# Designing a minibinder against a Nudix hydrolase domain-containing protein

Target, a Nudix hydrolase domain-containing protein: MIAERRKWVVAWVIPKNHSAICIDDDDACWLMVRHHERGWELPGGWVEDGENSSMAALREVYEETGLLGTAVDVAIDLAEGGGDVVLVVTDDDSNPFPWPSNDDKIDEVGWCLKPPNPLAWSLDELRQFSNHDWRV

Starting binder: HKTKSELEKEQKEYFGQILTAAAIILSYFYRKVKTPEEAKKKADQMLDRIKEIKEAKPELLTDENYNALVAFVDGWYEKSLEKL

Here is the predicted structure of the unmutated complex.
Amino acid sequence: MIAERRKWVVAWVIPKNHSAICIDDDDACWLMVRHHERGWELPGGWVEDGENSSMAALREVYEETGLLGTAVDVAIDLAEGGGDVVLVVTDDDSNPFPWPSNDDKIDEVGWCLKPPNPLAWSLDELRQFSNHDWRV
Amino acid sequence: HKTKSELEKEQKEYFGQILTAAAIILSYFYRKVKTPEEAKKKADQMLDRIKEIKEAKPELLTDENYNALVAFVDGWYEKSLEKL
Repeated sequence: MIAERRKWVVAWVIPKNHSAICIDDDDACWLMVRHHERGWELPGGWVEDGENSSMAALREVYEETGLLGTAVDVAIDLAEGGGDVVLVVTDDDSNPFPWPSNDDKIDEVGWCLKPPNPLAWSLDELRQFSNHDWRV
Repeated sequence: HKTKSELEKEQKEYFGQILTAAAIILSYFYRKVKTPEEAKKKADQMLDRIKEIKEAKPELLTDENYNALVAFVDGWYEKSLEKL
């Protein structure tokens, strides 16, 4: 093997005690960030040395959104290209309005009740992540 | 209709969750910060976040637990300075 695939994660972030994980549910609620070029995407990034996927997801959520959460499950390689999807729950869910990011590349952060536009991810990918057999 | 015991359990769990997240995140920054100014920026950002949580949910994040989180972040900062 001349080069190994660099490990990366995205976070599926929901309010704590929220029962509706699937994006097709009437009361669905999950977190997204709007990249200034790519559109709405899940929080995420590379797994750095000294981290596992859960740690990387929590760090990326904090850096991009300011939220502190708990990683409760990991779907290994669920994202195309070998990315892990980490289920993150947070008590910090009271803001109904979008807010700014400390990350220069992210224009806004917000709780989504339905898929926003424009999406950087396909709707099918979001459904796949939300429909995963999460342990919650 | 929370009992005193139920509220105390929630407060303890909430404190544990915040502390665990902060510890994971600051452990990463400990390895990445290169200057005292960067370390101070990361500490101040985390303290600001913890203050926002305290203001948003004062019944759930008690004064005692808030002070413990502040002390944890201050300790992290002091440790970072010793490395730098």

All structures and binding outcomes described here are computed predictions, not laboratory measurements.

## Along the binder's first helix

Q: What does Y14→F, in helix 1 of the starting binder, do?

A: It gives a predicted gain and becomes the current lead. Both rings rest against target D91, while binder R49 loses its packing against target Y62. Removing the hydroxyl may spare a polar group from partial burial, but the contacts do not settle the reason.

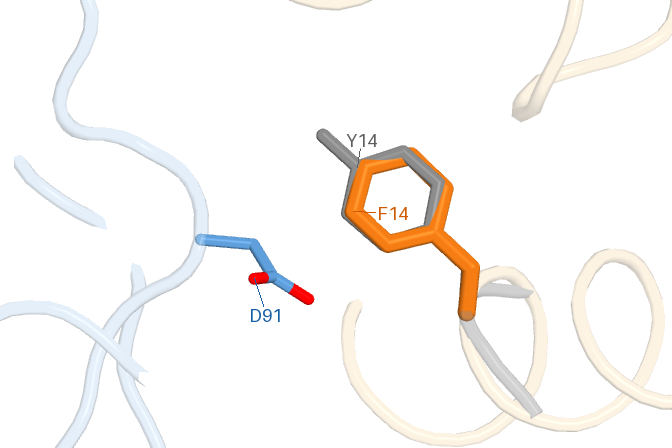
Y14→F beside target D91, with the old side chain gray, the new one orange and the target in blue. Each close-up shows one of several predicted models, with close polar atoms joined by dashes; the discussion ignores those that don't recur across predictions.

Q: How does I18→W, one turn along the helix, compare?

A: Predicted binding is greatly reduced, so I18 stays. The isoleucine only grazes target L68, and with tryptophan the binder cannot be placed reliably. The large ring probably needs more room than this site offers.

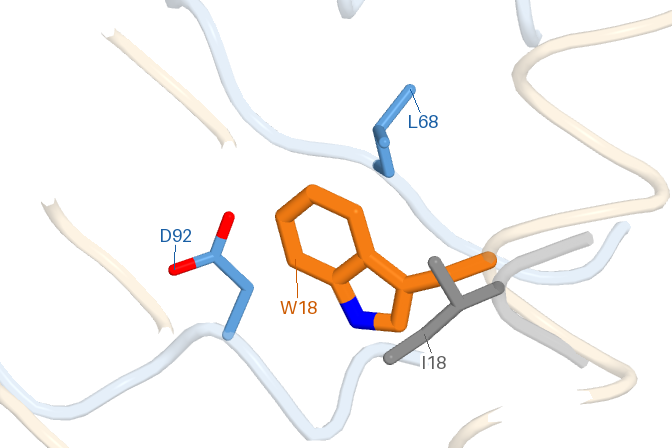
I18→W with target L68 and D92.

Q: What happens when Y28→I in helix 1 is paired with A56→K in helix 2?

A: The variant underperforms in silico and is set aside. Y28 lies against target E48 and R59, whereas I28 meets E51, M55 and R59. Position 56 makes only glancing contact either way. Nearby, binder R31 moves its hydrogen bond from the backbone of target D49 to G50, and binder K32 gains a salt bridge with target E48. Losing the aromatic ring may be the cost, though neither substitution is tested alone.

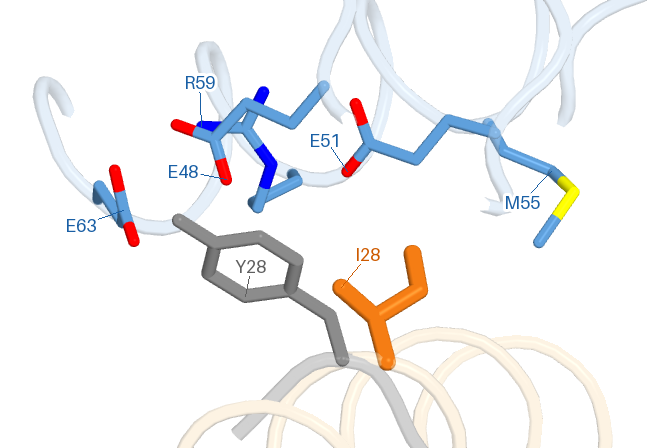
Y28→I with target E48, E51, M55 and R59.

Q: How do I24→Y and Y28→W fare together in helix 1?

A: They bring a large predicted loss, and neither is kept. I24 sits against target M55, but Y24 only brushes M55 and L58. W28 retains target E48 and R59 and adds E51, while binder F29 loses target Y62. The added bulk may unsettle the helix's fit, with either substitution or both responsible.

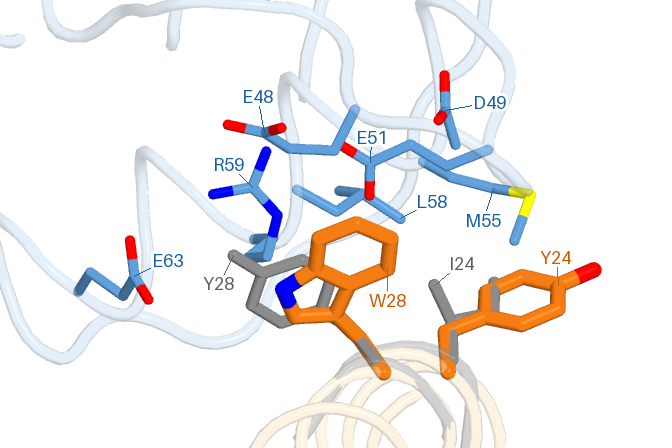
I24→Y and Y28→W with target E48, E51, M55, L58 and R59.

## Around target Y62, E63 and the adjoining loop

Q: What follows from F29→Y in helix 1 together with Q45→R in helix 2?

A: Predicted binding is greatly improved, and both join F14 in the current lead. F29 packs against target Y62 and E63, whereas Y29 hydrogen-bonds to E63. Q45 hardly reaches target Y62 and N102, but R45 donates hydrogen bonds to the backbone of Y62 and E63 and lies against both, as well as N102. The new donors appear to suit this oxygen-rich helix end, though their shares of the gain cannot be separated.

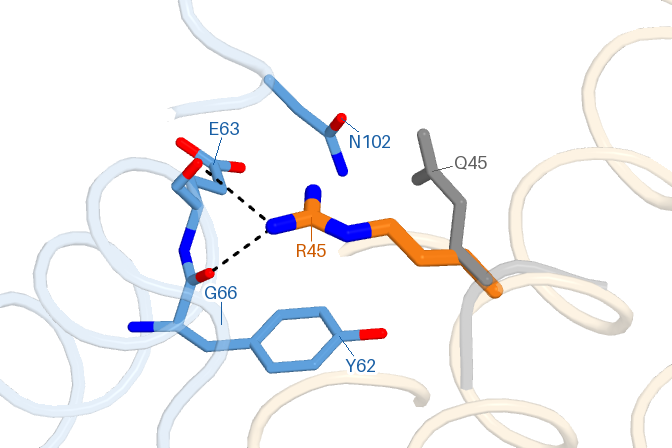
Q45→R with target Y62, E63, G66 and N102.

Q: What is the effect of R45→F?

A: The result is a predicted loss, so R45 remains. Phenylalanine still touches target Y62 and N102 but gives up E63 and the backbone hydrogen bonds, and binder M46 loses target L68. Packing alone apparently cannot replace arginine's polar tip.

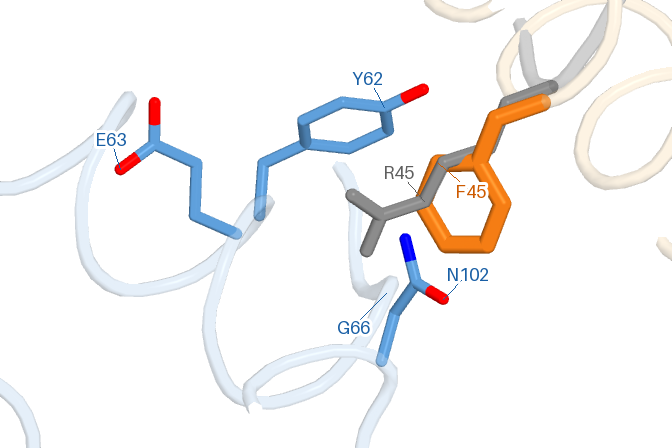
R45→F with target Y62, E63, G66 and N102.

Q: And Y29→I, back in helix 1?

A: It underperforms in silico by a wide margin and is dropped. The hydrogen bond to target E63 disappears, and I29 finds no lasting contact. A short, branched hydrocarbon probably cannot span the gap that tyrosine crosses.

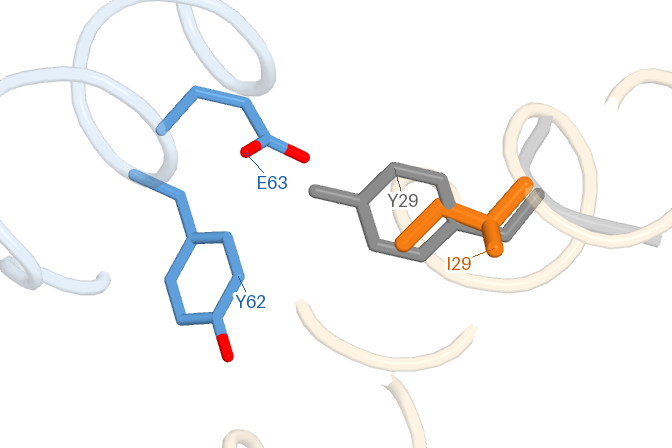
Y29→I with target Y62 and E63.

Q: How does the design respond to I53→V in helix 2?

A: Predicted binding is essentially unchanged, and the current lead keeps I53. Isoleucine only skims target L68, and valine, one carbon smaller, has no consistent partner. That light touch seems to contribute little.

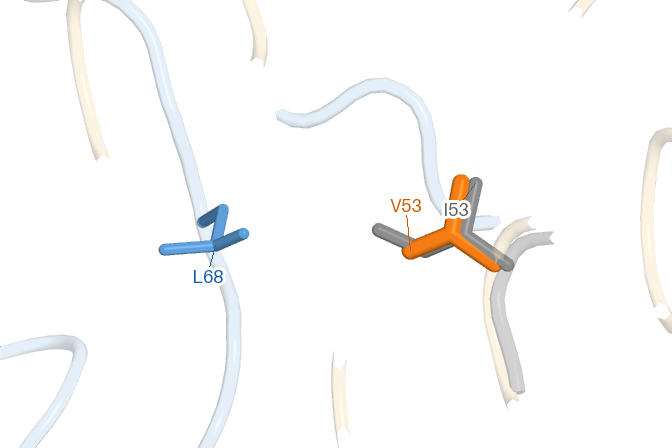
I53→V with target L68.

Q: What do R31→K in helix 1 and R49→Q in helix 2 do together?

A: They sharply reduce predicted binding, so both arginines stay. R31 hydrogen-bonds to the backbone of target D49 and rests on G50, while K31 merely grazes G50. Q49 preserves R49's contacts with target Y62 and G66, including the backbone hydrogen bond, and adds L68, but being neutral it forfeits the salt bridge to D92. Either missing polar link could matter.

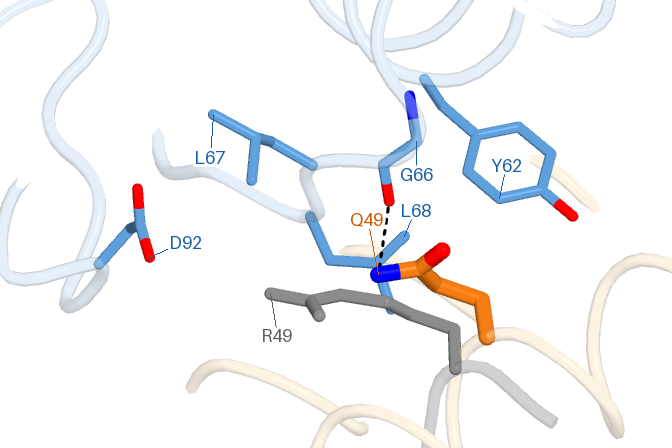
R49→Q with target Y62, G66, L68 and D92.

Q: How does a different ring, Y29→H, perform?

A: A large predicted loss follows, and Y29 is retained. Histidine also hydrogen-bonds to target E63, so the contacts do not explain the drop. Tyrosine's length and broader ring may matter as well as the bond itself.

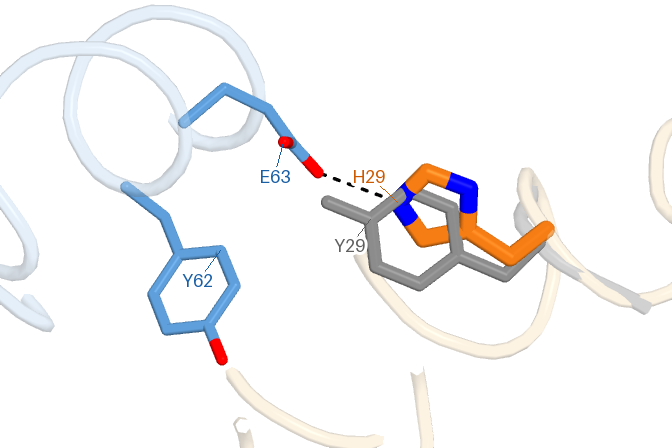
Y29→H with target Y62 and E63.

Q: What about R49→N on its own?

A: Predicted binding is much reduced, and the substitution is discarded. Asparagine touches target Y62 but loses both the G66 backbone hydrogen bond and the D92 salt bridge, and binder M46 parts from target L68. Arginine's reach and charge probably let it engage both target loops at once.

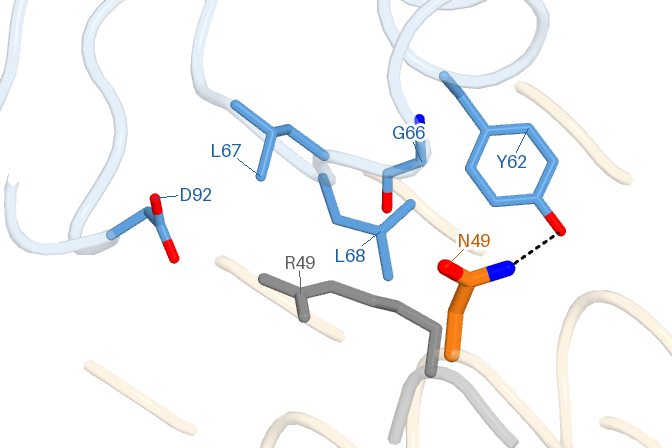
R49→N with target Y62, G66, L68 and D92.

## The middle and far end of helix 1

Q: What does Y28→K do?

A: The variant heavily underperforms in silico, leaving Y28 in place. In the current lead, tyrosine lies against target E48, E51 and R59. Lysine keeps the first two, adding a salt bridge to E48 and a hydrogen bond to the D49 backbone, but loses R59. Binder R31 also lets go of target D49 and G50. The new polar links apparently do not compensate for the missing ring and the disturbed R31.

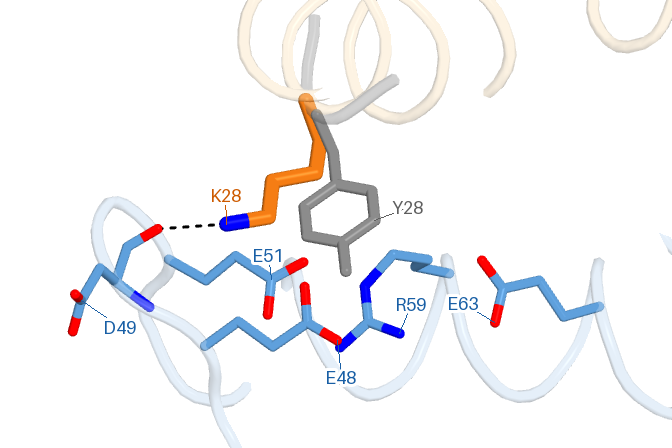
Y28→K with target E48, D49, E51 and R59.

Q: How does A21→M, in the middle of the helix, turn out?

A: It produces a large predicted loss, and A21 stays. Alanine sits against target L68, and methionine extends to L58 and G69 as well. However, binder M46 loses target L68 and binder R31 loses its bond to target D49. The longer side chain may act as a wedge, adding local contact at the expense of the wider fit.

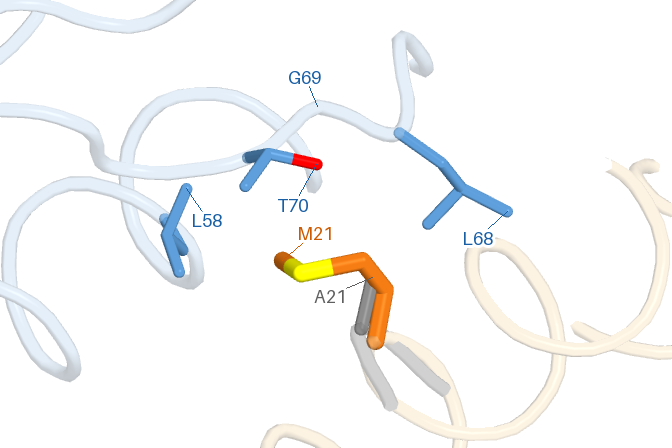
A21→M with target L58, L68, G69 and T70.

## The target's acidic loop, D91 to D93

Q: What happens when R49→Q is combined with K57→L, in the loop after helix 2?

A: Predicted binding is steeply reduced, and neither is carried forward. R49 engages target Y62, G66 and D92, while K57 hydrogen-bonds to the backbone of target D91 and pairs with D93. Neither replacement holds a stable contact, and the binder shifts on the target. Removing two positive charges opposite an acidic loop is a plausible cause, though their effects are mixed here.

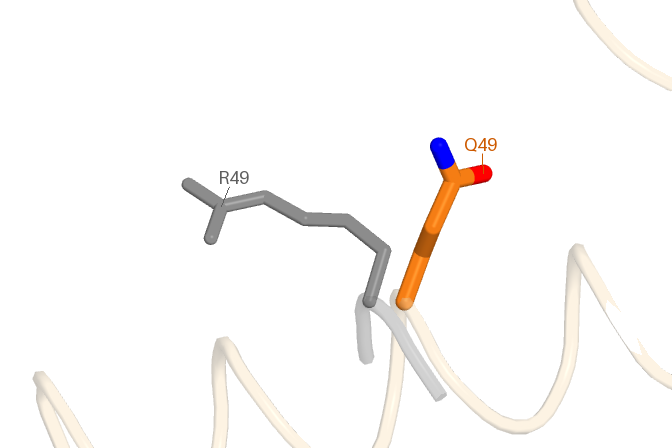
R49→Q, with the earlier binder superimposed on the new pose and no target residue drawn.

Q: What comes of Q17→R in helix 1?

A: It outperforms the current lead in silico and takes its place. Glutamine lightly touches target K16, T70 and D91, whereas arginine forms a salt bridge with D91. That attraction seems to outweigh the nearby positive charge of target K16. Meanwhile, binder R49 gains contact with target L67, and binder K57 loses its bond to the D91 backbone.

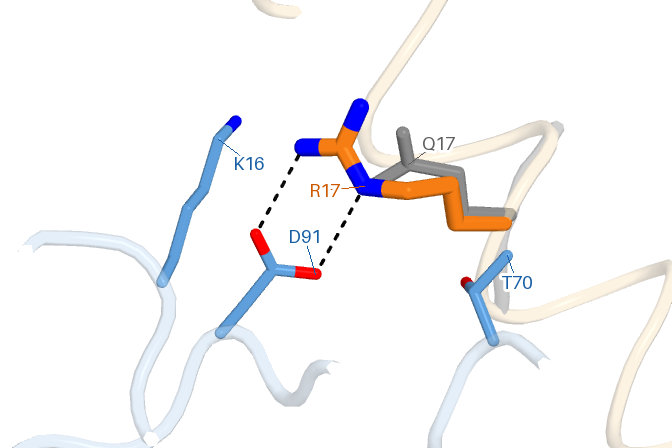
Q17→R with target K16, T70 and D91.

Q: How does the pair R49→M and K57→E compare?

A: The predicted loss is large, and the pair is rejected. No dependable binding arrangement emerges. Methionine cannot reproduce R49's polar links to target G66 and D92, and glutamate puts a negative charge where K57 pairs with target D93. Either could contribute.

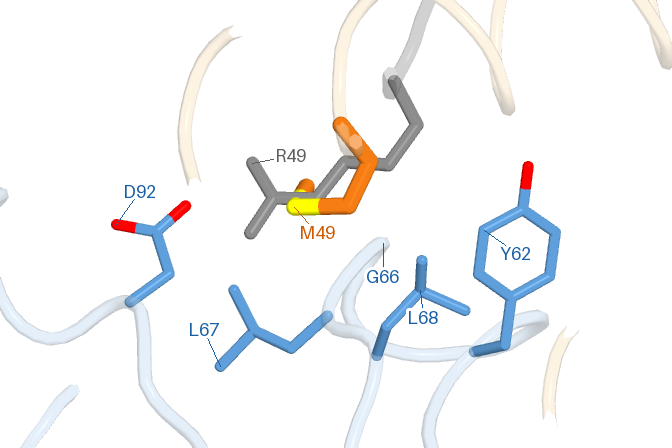
R49→M with target Y62, G66, L67, L68 and D92.

Q: What does K57→N do by itself?

A: Predicted binding stays about level, and the current lead keeps K57. Asparagine gives up the salt bridge to target D93 and makes no persistent contact in exchange. That bridge therefore looks dispensable, which hints that position 49 matters more in the paired variants, although leucine and glutamate may behave differently from asparagine.

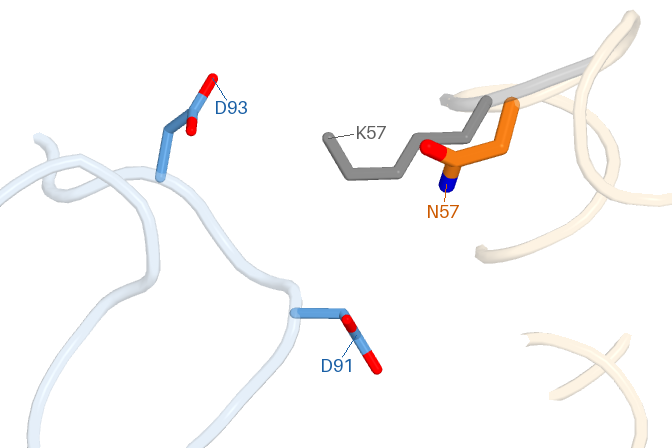
K57→N with target D91 and D93.

Q: What is the outcome of R49→L?

A: It underperforms severely in silico, so R49 is kept. Arginine lies along target Y62, L67 and L68 while bonding to the G66 backbone and D92. With leucine, the binder's placement becomes uncertain. As with asparagine, the likely problem is a shorter side chain with no positive tip.

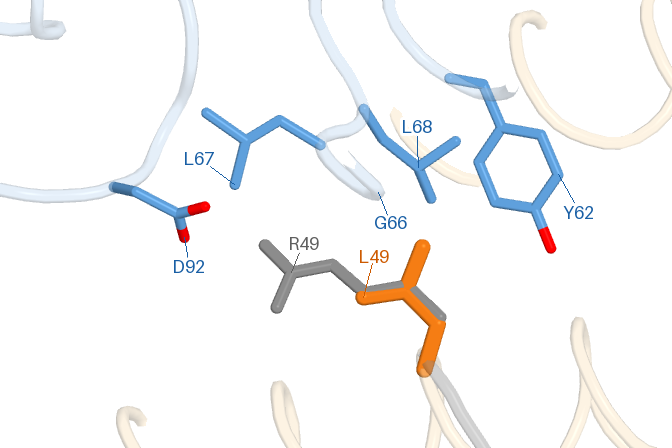
R49→L with target Y62, G66, L67, L68 and D92.

## The interface as a whole

The best design carries Y14→F, Q17→R, F29→Y and Q45→R. Its predicted binding is greatly improved over the start, and its interface is modelled with confidence.

Final binder: HKTKSELEKEQKEFFGRILTAAAIILSYYYRKVKTPEEAKKKADRMLDRIKEIKEAKPELLTDENYNALVAFVDGWYEKSLEKL

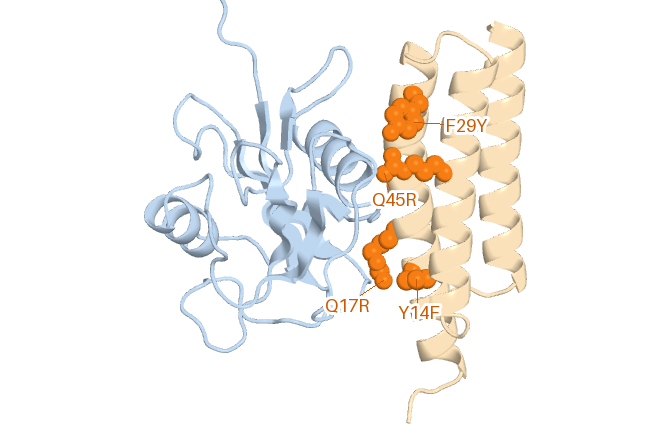
The final complex, with the target pale blue, the binder pale orange and side chains that differ from the start as orange spheres.

The predictions favor long hydrogen-bond donors facing this target's acidic side chains and exposed backbone oxygens. Binder R49 has the strongest support: it links target G66 and D92, and every variant replacing it shows a large predicted loss. Binder R45 and Y29 are preferred at target Y62 and E63, and binder R17 and F14 beside target D91.

Along helix 1, the modelled fit favors a small A21 against target L68 and tyrosine at 28 against target E48, E51 and R59. Binder I24 on target M55 and binder R31 at target D49 and G50 also look worth keeping, though each is changed only in a pair. Binder I25 and M46 supply hydrophobic packing on target Y62 but are never varied, while positions 53 and 57 tolerate valine and asparagine respectively.

The predictions disfavor extra bulk at binder positions 18 and 21, the replacements tried for the tyrosines at 28 and 29, and neutral side chains in place of the arginines at 45 and 49.